# Reading a nanobody interface on a Paracoccus META domain protein

The target, a META domain-containing protein from Paracoccus: MTSWPKLIPLLLMSACSTPELPEAQRINGVDWILVEMDGLPWGADVSLRIDGDRLTGVGPCNAYAAAQAATPPGFAARGIEPTDLPCADSERRRAEAEYIDRLGRVEAMRRDGSRLVLTGPGTEMIFAKREARGDEVF

The starting binder, a 115-residue nanobody: EVQLVESGGGLVQTGDSLRLSCAASGSLSSDVIYAWFRQAPGKQRELVARVLNGGDTEYADFAKVRFTISRDTAKQTVYLQMSSLRPEDTAVYYCAVAQAIRIYWGQGTQVTVSS

Computed backbone of the complex, before any changes:
Amino acid sequence: MTSWPKLIPLLLMSACSTPELPEAQRINGVDWILVEMDGLPWGADVSLRIDGDRLTGVGPCNAYAAAQAATPPGFAARGIEPTDLPCADSERRRAEAEYIDRLGRVEAMRRDGSRLVLTGPGTEMIFAKREARGDEVF
Amino acid sequence: EVQLVESGGGLVQTGDSLRLSCAASGSLSSDVIYAWFRQAPGKQRELVARVLNGGDTEYADFAKVRFTISRDTAKQTVYLQMSSLRPEDTAVYYCAVAQAIRIYWGQGTQVTVSS
């Protein structure tokens, strides 16, 4: 049995079939903060959290939720429903309305290093991870 | 189930200060909005102040100088420091917490400012 080069495939298959996703590559359960819209810095407070088929977050005026109706790397925010707190500041109202409209246009998501990138027709949003808030108090 | 309890209201004189507190029982998410509203007799409920998740604050015009909103996240508590109170500040003050699709409201605390 001097020519048996076939021992390798079995070992390689077993080693490659059980990946663990490091914390730095995870998208679900992360508190994402919007930092760029269409290549420009974004100044208003906006957050996004993705938990499988559920999206939640906070805009400048209101909290919101939606369904994630696509399978990764797809993204499809459907039924976006903000809460109904009054918001007197016109700049905050405009920023929130723009974010909600843009979120509804997103069709794909990817992790790019420590960032989450959402893209769709005429829309690119870049999110950064919120700084650690585990046991911290604000 | 989240429940909100206001405290700190009462009868005071024009020019006095009050500090309202609102404590949440139950688990809040990491992304919430805390707010204070008020409702005077025969008027619509109106925003007094809110604090956004990033720490940014918004005040109604009547509150910008005289009122301060703050929070203590470890206690899940929001505060409203009211100073230079006037009879027109007489109202029931409500705290609110917004998260996901829900707004939780407290029962309200009466503030009465006599001349």
């Amino acid at each position: 049995m001097t020519s048996w080069p076939k021992l390798i495939p079995l070992l390689l298959m077993s080693a490659c079939s059980t990946p663990e996703l490091p914390e730095a590559q995870r998208i679900n359960g992360v508190d994402w903060i919007l930092v760029e819209m269409d290549g420009l810095p974004w100044g208003a407070d906006v957050s996004l959290r993705i938990d499988g088929d559920r999206l939640t977050g906070v805009g400048p005026c209101n909290a919101y939720a939606a369904a994630q109706a696509a399978t990764p790397p797809g993204f499809a925010a459907r039924g976006i429903e903000p809460t109904d707190l009054p918001c007197a500041d016109s700049e905050r109202r405009r920023a929130e309305a723009e974010y909600i409209d843009r979120l509804g246009r997103v069709e794909a998501m990817r992790r790019d290093g420590s960032r989450l990138v959402l893209t769709g027709p005429g829309t690119e949003m870049i999110f950064a991870k919120r700084e650690a808030r585990g046991d911290e108090v604000f | 189930e989240v429940q909100l309890v206001e405290s700190g209201g009462g009868l005071v004189q024009t020019g006095d200060s009050l500090r309202l507190s609102c404590a949440a029982s139950g688990s809040l998410s990491s992304d919430v909005i805390y707010a204070w509203f008020r409702q005077a007799p025969g008027k619509q409920r109106e925003l007094v102040a809110r604090v956004l998740n990033g720490g940014d604050t918004e005040y109604a015009d009547f509150a910008k100088v005289r009122f301060t909103i703050s929070r203590d996240t470890a206690k899940q508590t929001v505060y409203l420091q009211m100073s230079s109170l006037r009879p027109e500040d007489t109202a029931v003050y409500y705290c609110a917490v917004a998260q996901a699709i829900r707004i939780y409201w407290g029962q309200g605390t009466q503030v009465t400012v006599s001349s």

The site lies across the target's strands and loops. It combines nonpolar residues (I33, V58, P60, A63, A65, L85, P86) with charged ones (D31, D45, R49, E81, R92, R130). Residues are numbered sequentially along each chain, without an antibody numbering scheme.

Every structure and outcome here is computed, and none has been measured. Each mutant is built on and compared with the reference, the best design up to that point.

## I101P

Binder I101, in CDR3, rests against target A65 and E81. In what direction, if any, would I101P move predicted binding?

Sharply upward, and the mutant becomes the reference. Proline keeps only the E81 contact. Elsewhere, binder I33 reaches target L85 and binder L52 reaches target V58, while CDR1 loses a hydrogen bond and a salt bridge. Proline restricts the backbone, so it may hold CDR3 in a shape that seats the binder better.

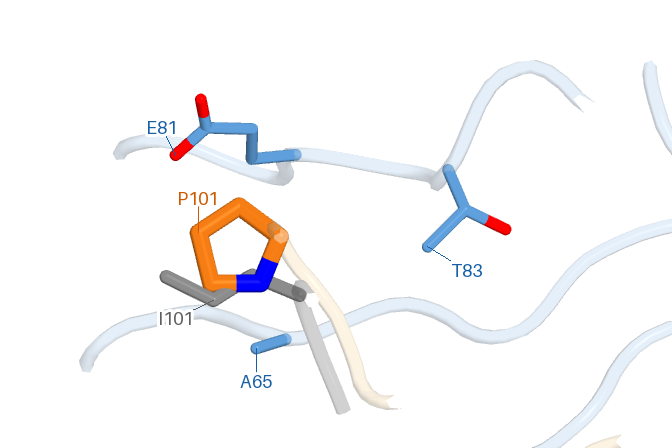
I101P beside target A65, E81 and T83, with the old side chain gray, the new one orange and target residues blue. The close-ups each come from a single predicted structure, whose polar contacts are dashed; the description keeps to bonds found in a majority of the models.

## G54L+E58Q

In CDR2, binder G54 grazes target D45 and R130, and binder E58 lies against target R92. Consider G54L+E58Q. Does it raise, lower or preserve modelled binding?

It raises it greatly, and both mutations carry forward. Leucine meets target I33, D45 and R130, plausibly covering surface that glycine leaves bare. Glutamine stays against R92 and hydrogen-bonds to the backbone of target P60. Either could account for the gain.

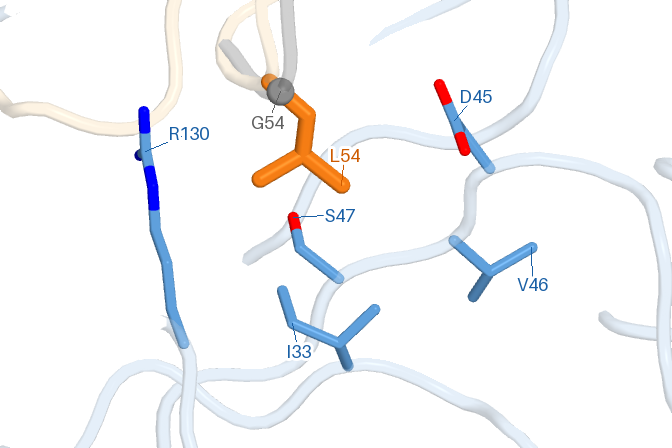
G54L with target I33, D45 and R130.

## D31H

Binder D31, in CDR1, hydrogen-bonds to target T56 and touches G57, close to the like charge of target D31. Would D31H hurt the binder's predicted grip?

Yes, it would weaken it, so the reference stands. Histidine touches target D31, S47, L48, R49 and G57 and hydrogen-bonds to S47. The bond to T56 is gone, and it may be worth more than the wider contact and the relief from repulsion.

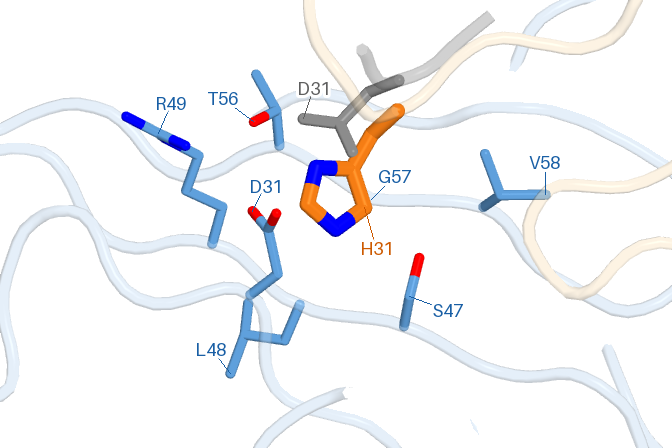
D31H with target D31, S47, R49 and T56.

## P101F

Binder P101 touches target E81. If the reference acquires P101F, which way would computed binding move?

Far downward, most likely, and the mutation is dropped. The model cannot place this mutant with confidence, so there are no contacts to interpret. Phenylalanine may be too bulky, and it gives up proline's backbone restraint.

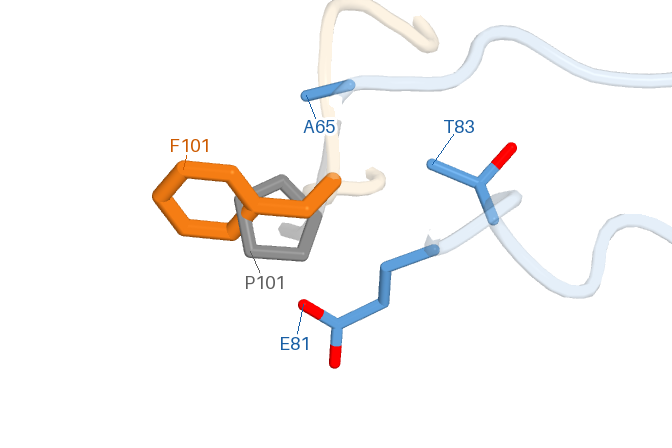
P101F with target A65, E81 and T83.

## S30D+L54N

Binder S30, in CDR1, skims target D31 and R49, while binder L54 sits against target I33, D45 and R130. Which way, if any, would S30D+L54N move predicted binding?

Steeply downward, and neither mutation is kept. Binder D30 and D31 both form salt bridges with target R49, but asparagine scarcely reaches D45 and R130, and binder N53 loses its backbone hydrogen bond to R130. Losing leucine's nonpolar contact is a plausible cause, though S30D may share the blame.

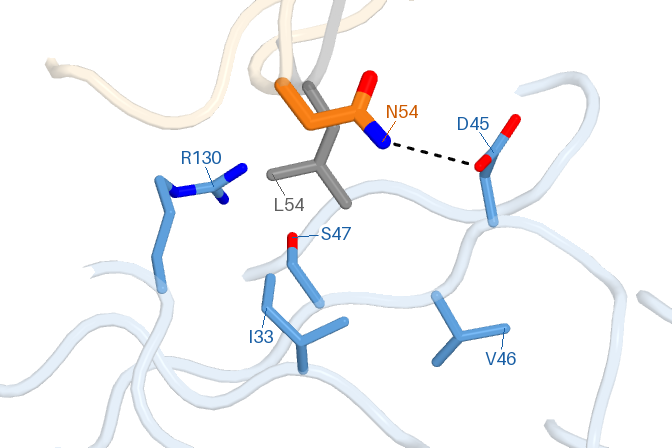
L54N with target I33, D45 and R130.

## D31F

Binder D31 touches target T56 and G57, hydrogen-bonding to the former. Does D31F raise, lower or preserve expected binding?

It lowers it greatly, leaving the reference in place. The ring spreads over target D31, S47, L48, R49, T56 and G57, but cannot replace the hydrogen bond. As with histidine, broader contact brings no benefit, which suggests that this largely polar patch suits a small polar side chain.

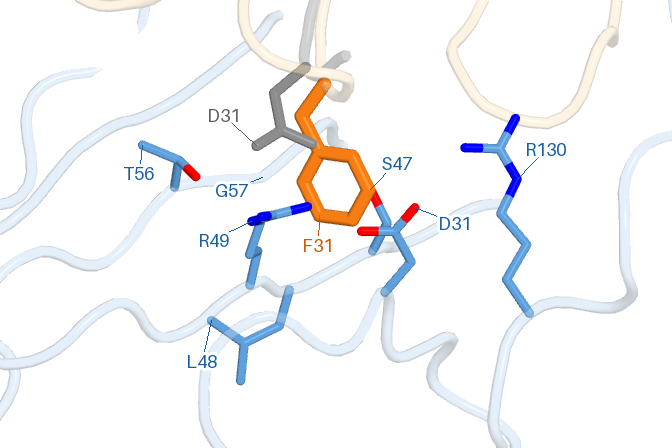
D31F with target D31, S47, R49 and T56.

## I33L+N53Y

Binder I33, in CDR1, nestles against target V58, N62, A63 and L85. Binder N53, in CDR2, touches target V58 and hydrogen-bonds to S47 and, through its backbone, to R130. Would I33L+N53Y hurt the modelled grip?

Yes, badly, and the pair is set aside. Leucine loses A63 and L85. Tyrosine touches more of the target and hydrogen-bonds to target D31, but both of asparagine's bonds disappear. Binder D31 also leaves target T56 and G57. Either mutation could be disrupting a close fit.

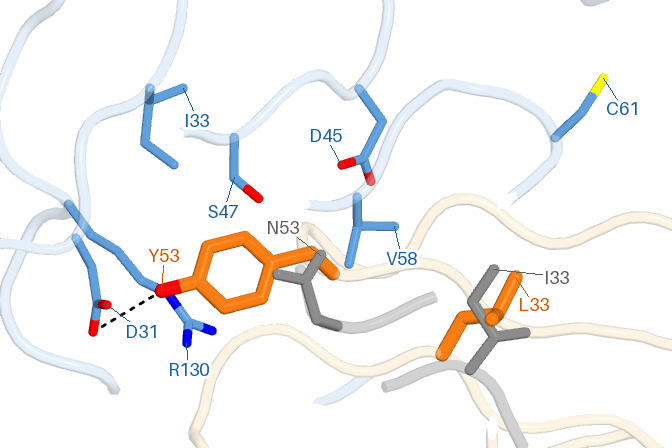
I33L+N53Y with target D31, I33, S47, V58 and R130.

## V32L

Binder V32, in CDR1, only brushes target V58. Were the reference to acquire V32L, where would predicted binding go?

Probably nowhere; it stays about flat, and valine is retained. Leucine makes the same faint contact, so this side chain seems to contribute little to the interface.

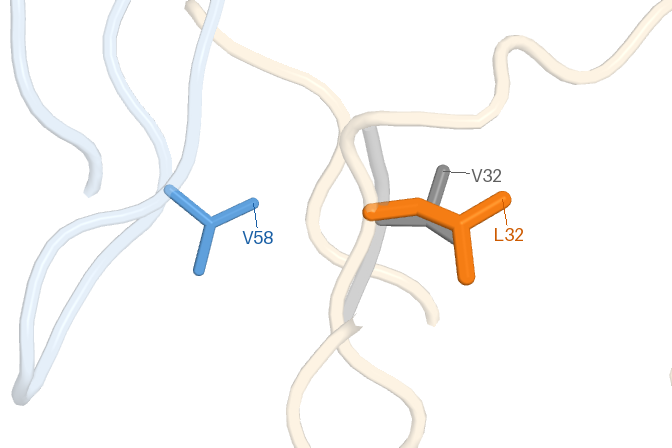
V32L with target V58.

## A98Q

Binder A98, in CDR3, lies against target T83 and L85. In what direction, if any, would A98Q move computed binding?

Far downward, so alanine stays. Glutamine hydrogen-bonds to T83 and still touches L85, but the nanobody settles differently, and binder D31 loses target T56 and G57. The longer side chain probably needs more room than the original arrangement allows.

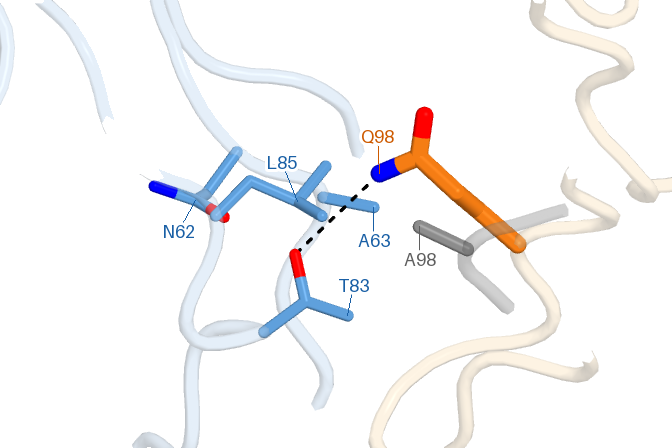
A98Q with target N62, A63, T83 and L85.

## A98R

Consider A98R, at the same binder alanine beside target T83 and L85. Does it raise, lower or preserve predicted binding?

It lowers it sharply and is not kept. No reliable arrangement of the complex emerges. Together with glutamine, arginine suggests that long, polar side chains fit poorly here.

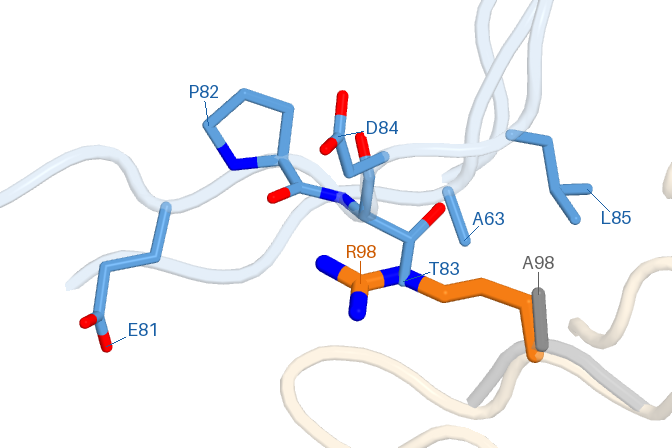
A98R laid onto the reference's pose, with target E81, T83, D84 and L85.

## I33F

Binder I33 contacts target V58, N62, A63 and L85. Would I33F hurt the expected grip?

Yes, severely, and isoleucine stays. Phenylalanine touches the same residues, but the nanobody repositions, and binder R50, in CDR2, loses its hydrogen bond to the backbone of target P86. New polar contacts elsewhere do not compensate. Since the mutant carrying leucine also fares poorly, isoleucine's particular shape may matter.

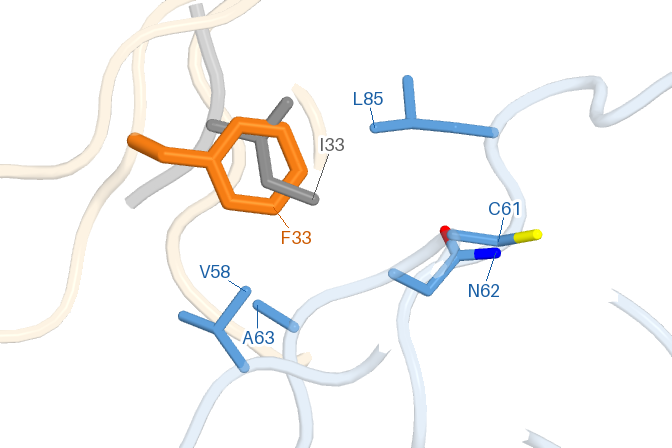
I33F with target V58, N62, A63 and L85.

## A100L

Binder A100, in CDR3, sits against target A63, Y64 and A65. If the reference takes on A100L, which way would modelled binding move?

Far downward, most likely, and the reference holds. The prediction gives no trustworthy placement for the binder. Alanine probably lies so close to the target strand that leucine has no room.

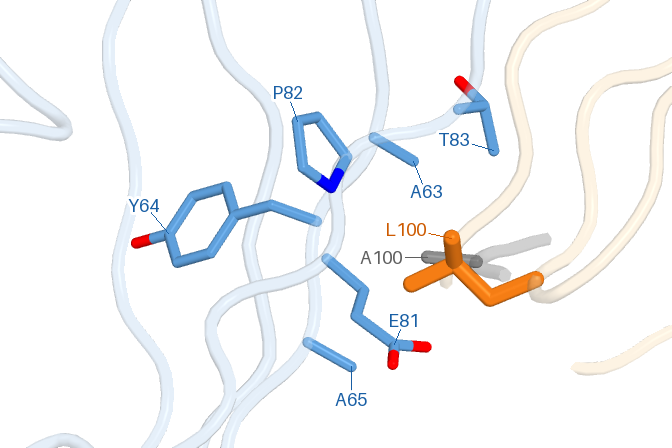
A100L with target A63, Y64, A65 and T83.

## A100V

Binder A100 presents just a methyl group to target A63, Y64 and A65. Which way, if any, would A100V move predicted binding?

Sharply downward, so it is discarded. Valine keeps those contacts and adds target T83, but binder P101 loses target E81. Even this modest enlargement may push the loop outward, consistent with the leucine result.

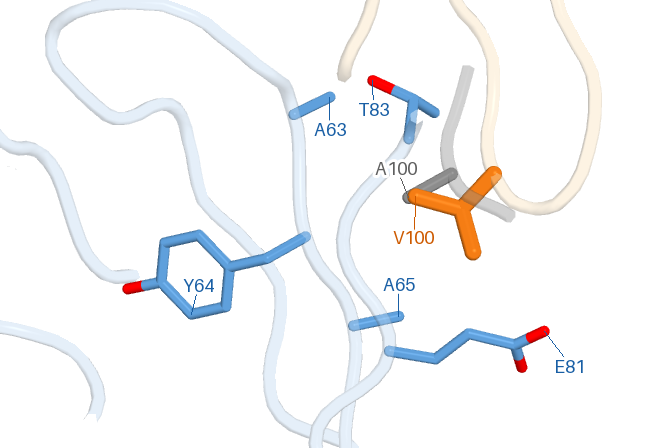
A100V with target A63, Y64, A65, E81 and T83.

## G55H+I103V

Binder G55, in CDR2, lightly touches target F138. Binder I103, in CDR3, lies along target T83, D84 and L85. Does G55H+I103V raise, lower or preserve computed binding?

It lowers it greatly, and neither mutation carries forward. Histidine merely grazes target R130, and valine keeps isoleucine's partners. Yet the nanobody moves, separating binder I33 from target L85 and binder L52 from target P60. The local contacts do not explain this or single out either mutation.

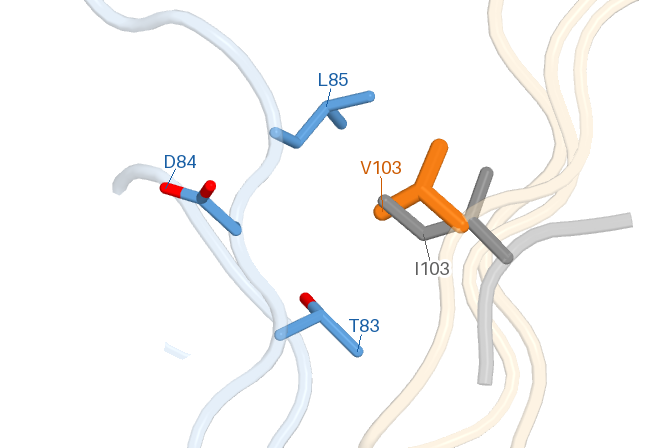
I103V with target T83, D84 and L85.

## L54E

Binder L54 rests against target I33, D45 and R130. Would L54E hurt the predicted grip?

Yes, it would weaken it greatly, so leucine remains. The binder sits differently, and glutamate touches only R130, without a salt bridge. A negative charge probably suits neither nonpolar I33 nor acidic D45. This single mutation supports the earlier hint from asparagine that the position favors a nonpolar side chain.

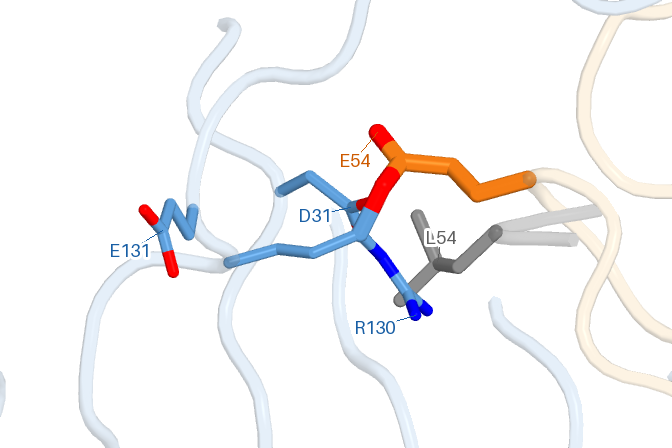
L54E with target D31, R130 and E131, the old binder laid onto the new pose.

## D56T

Binder D56, in CDR2, forms a salt bridge with target R92 and sits near the like charge of target D45. If the reference acquires D56T, where would modelled binding go?

Upward, most likely, and the mutant becomes the reference. Threonine gives up the salt bridge and hydrogen-bonds to D45, which now touches binder L52 instead of L54. Turning a repulsion into a hydrogen bond appears to outweigh the lost charge pair.

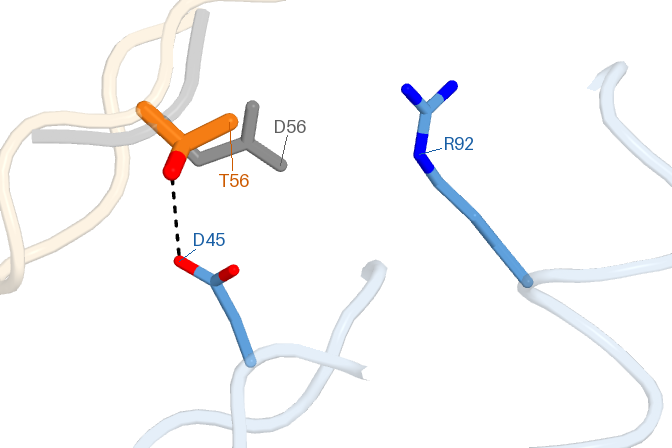
D56T with target D45 and R92.

## The resulting design

The best design carries G54L+D56T+E58Q+I101P. It has a confidently modelled interface and is predicted to bind far better than the starting nanobody.

Its sequence: EVQLVESGGGLVQTGDSLRLSCAASGSLSSDVIYAWFRQAPGKQRELVARVLNLGTTQYADFAKVRFTISRDTAKQTVYLQMSSLRPEDTAVYYCAVAQAPRIYWGQGTQVTVSS

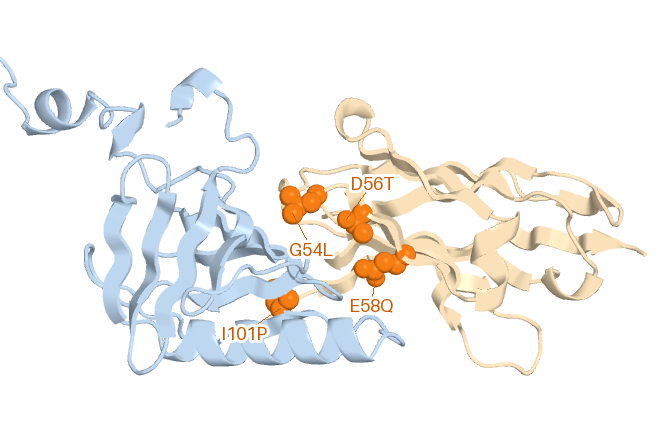
The final complex, with the target pale blue, the binder pale orange and the side chains that differ from the start as orange spheres.

## What this target wants from a binder

The predictions favor close nonpolar contact around target V58, A63 and L85. Binder I33 spans that patch, supported by L52 at target V58 and P60, and by F37 and I103 at target L85. In CDR3, they favor alanine at 98 and 100 and proline at 101.

In CDR2, the favored design has leucine at 54, against target I33 and R130, and neutral hydrogen-bonding residues at 56 and 58, facing target D45 and the P60 backbone, although glutamine is never tested alone. It also retains hydrogen bonds from binder D31 to target T56, from binder N53 to target S47 and R130, and from binder R50 to the backbone of target C61 and P86.

The predictions argue against larger side chains at binder 98 and 100, aromatic rings at 31, 33 and 101, and negative charge at 54 or 56. On this surface, an added contact or salt bridge seems to count for less than preserving the fit of the whole binder.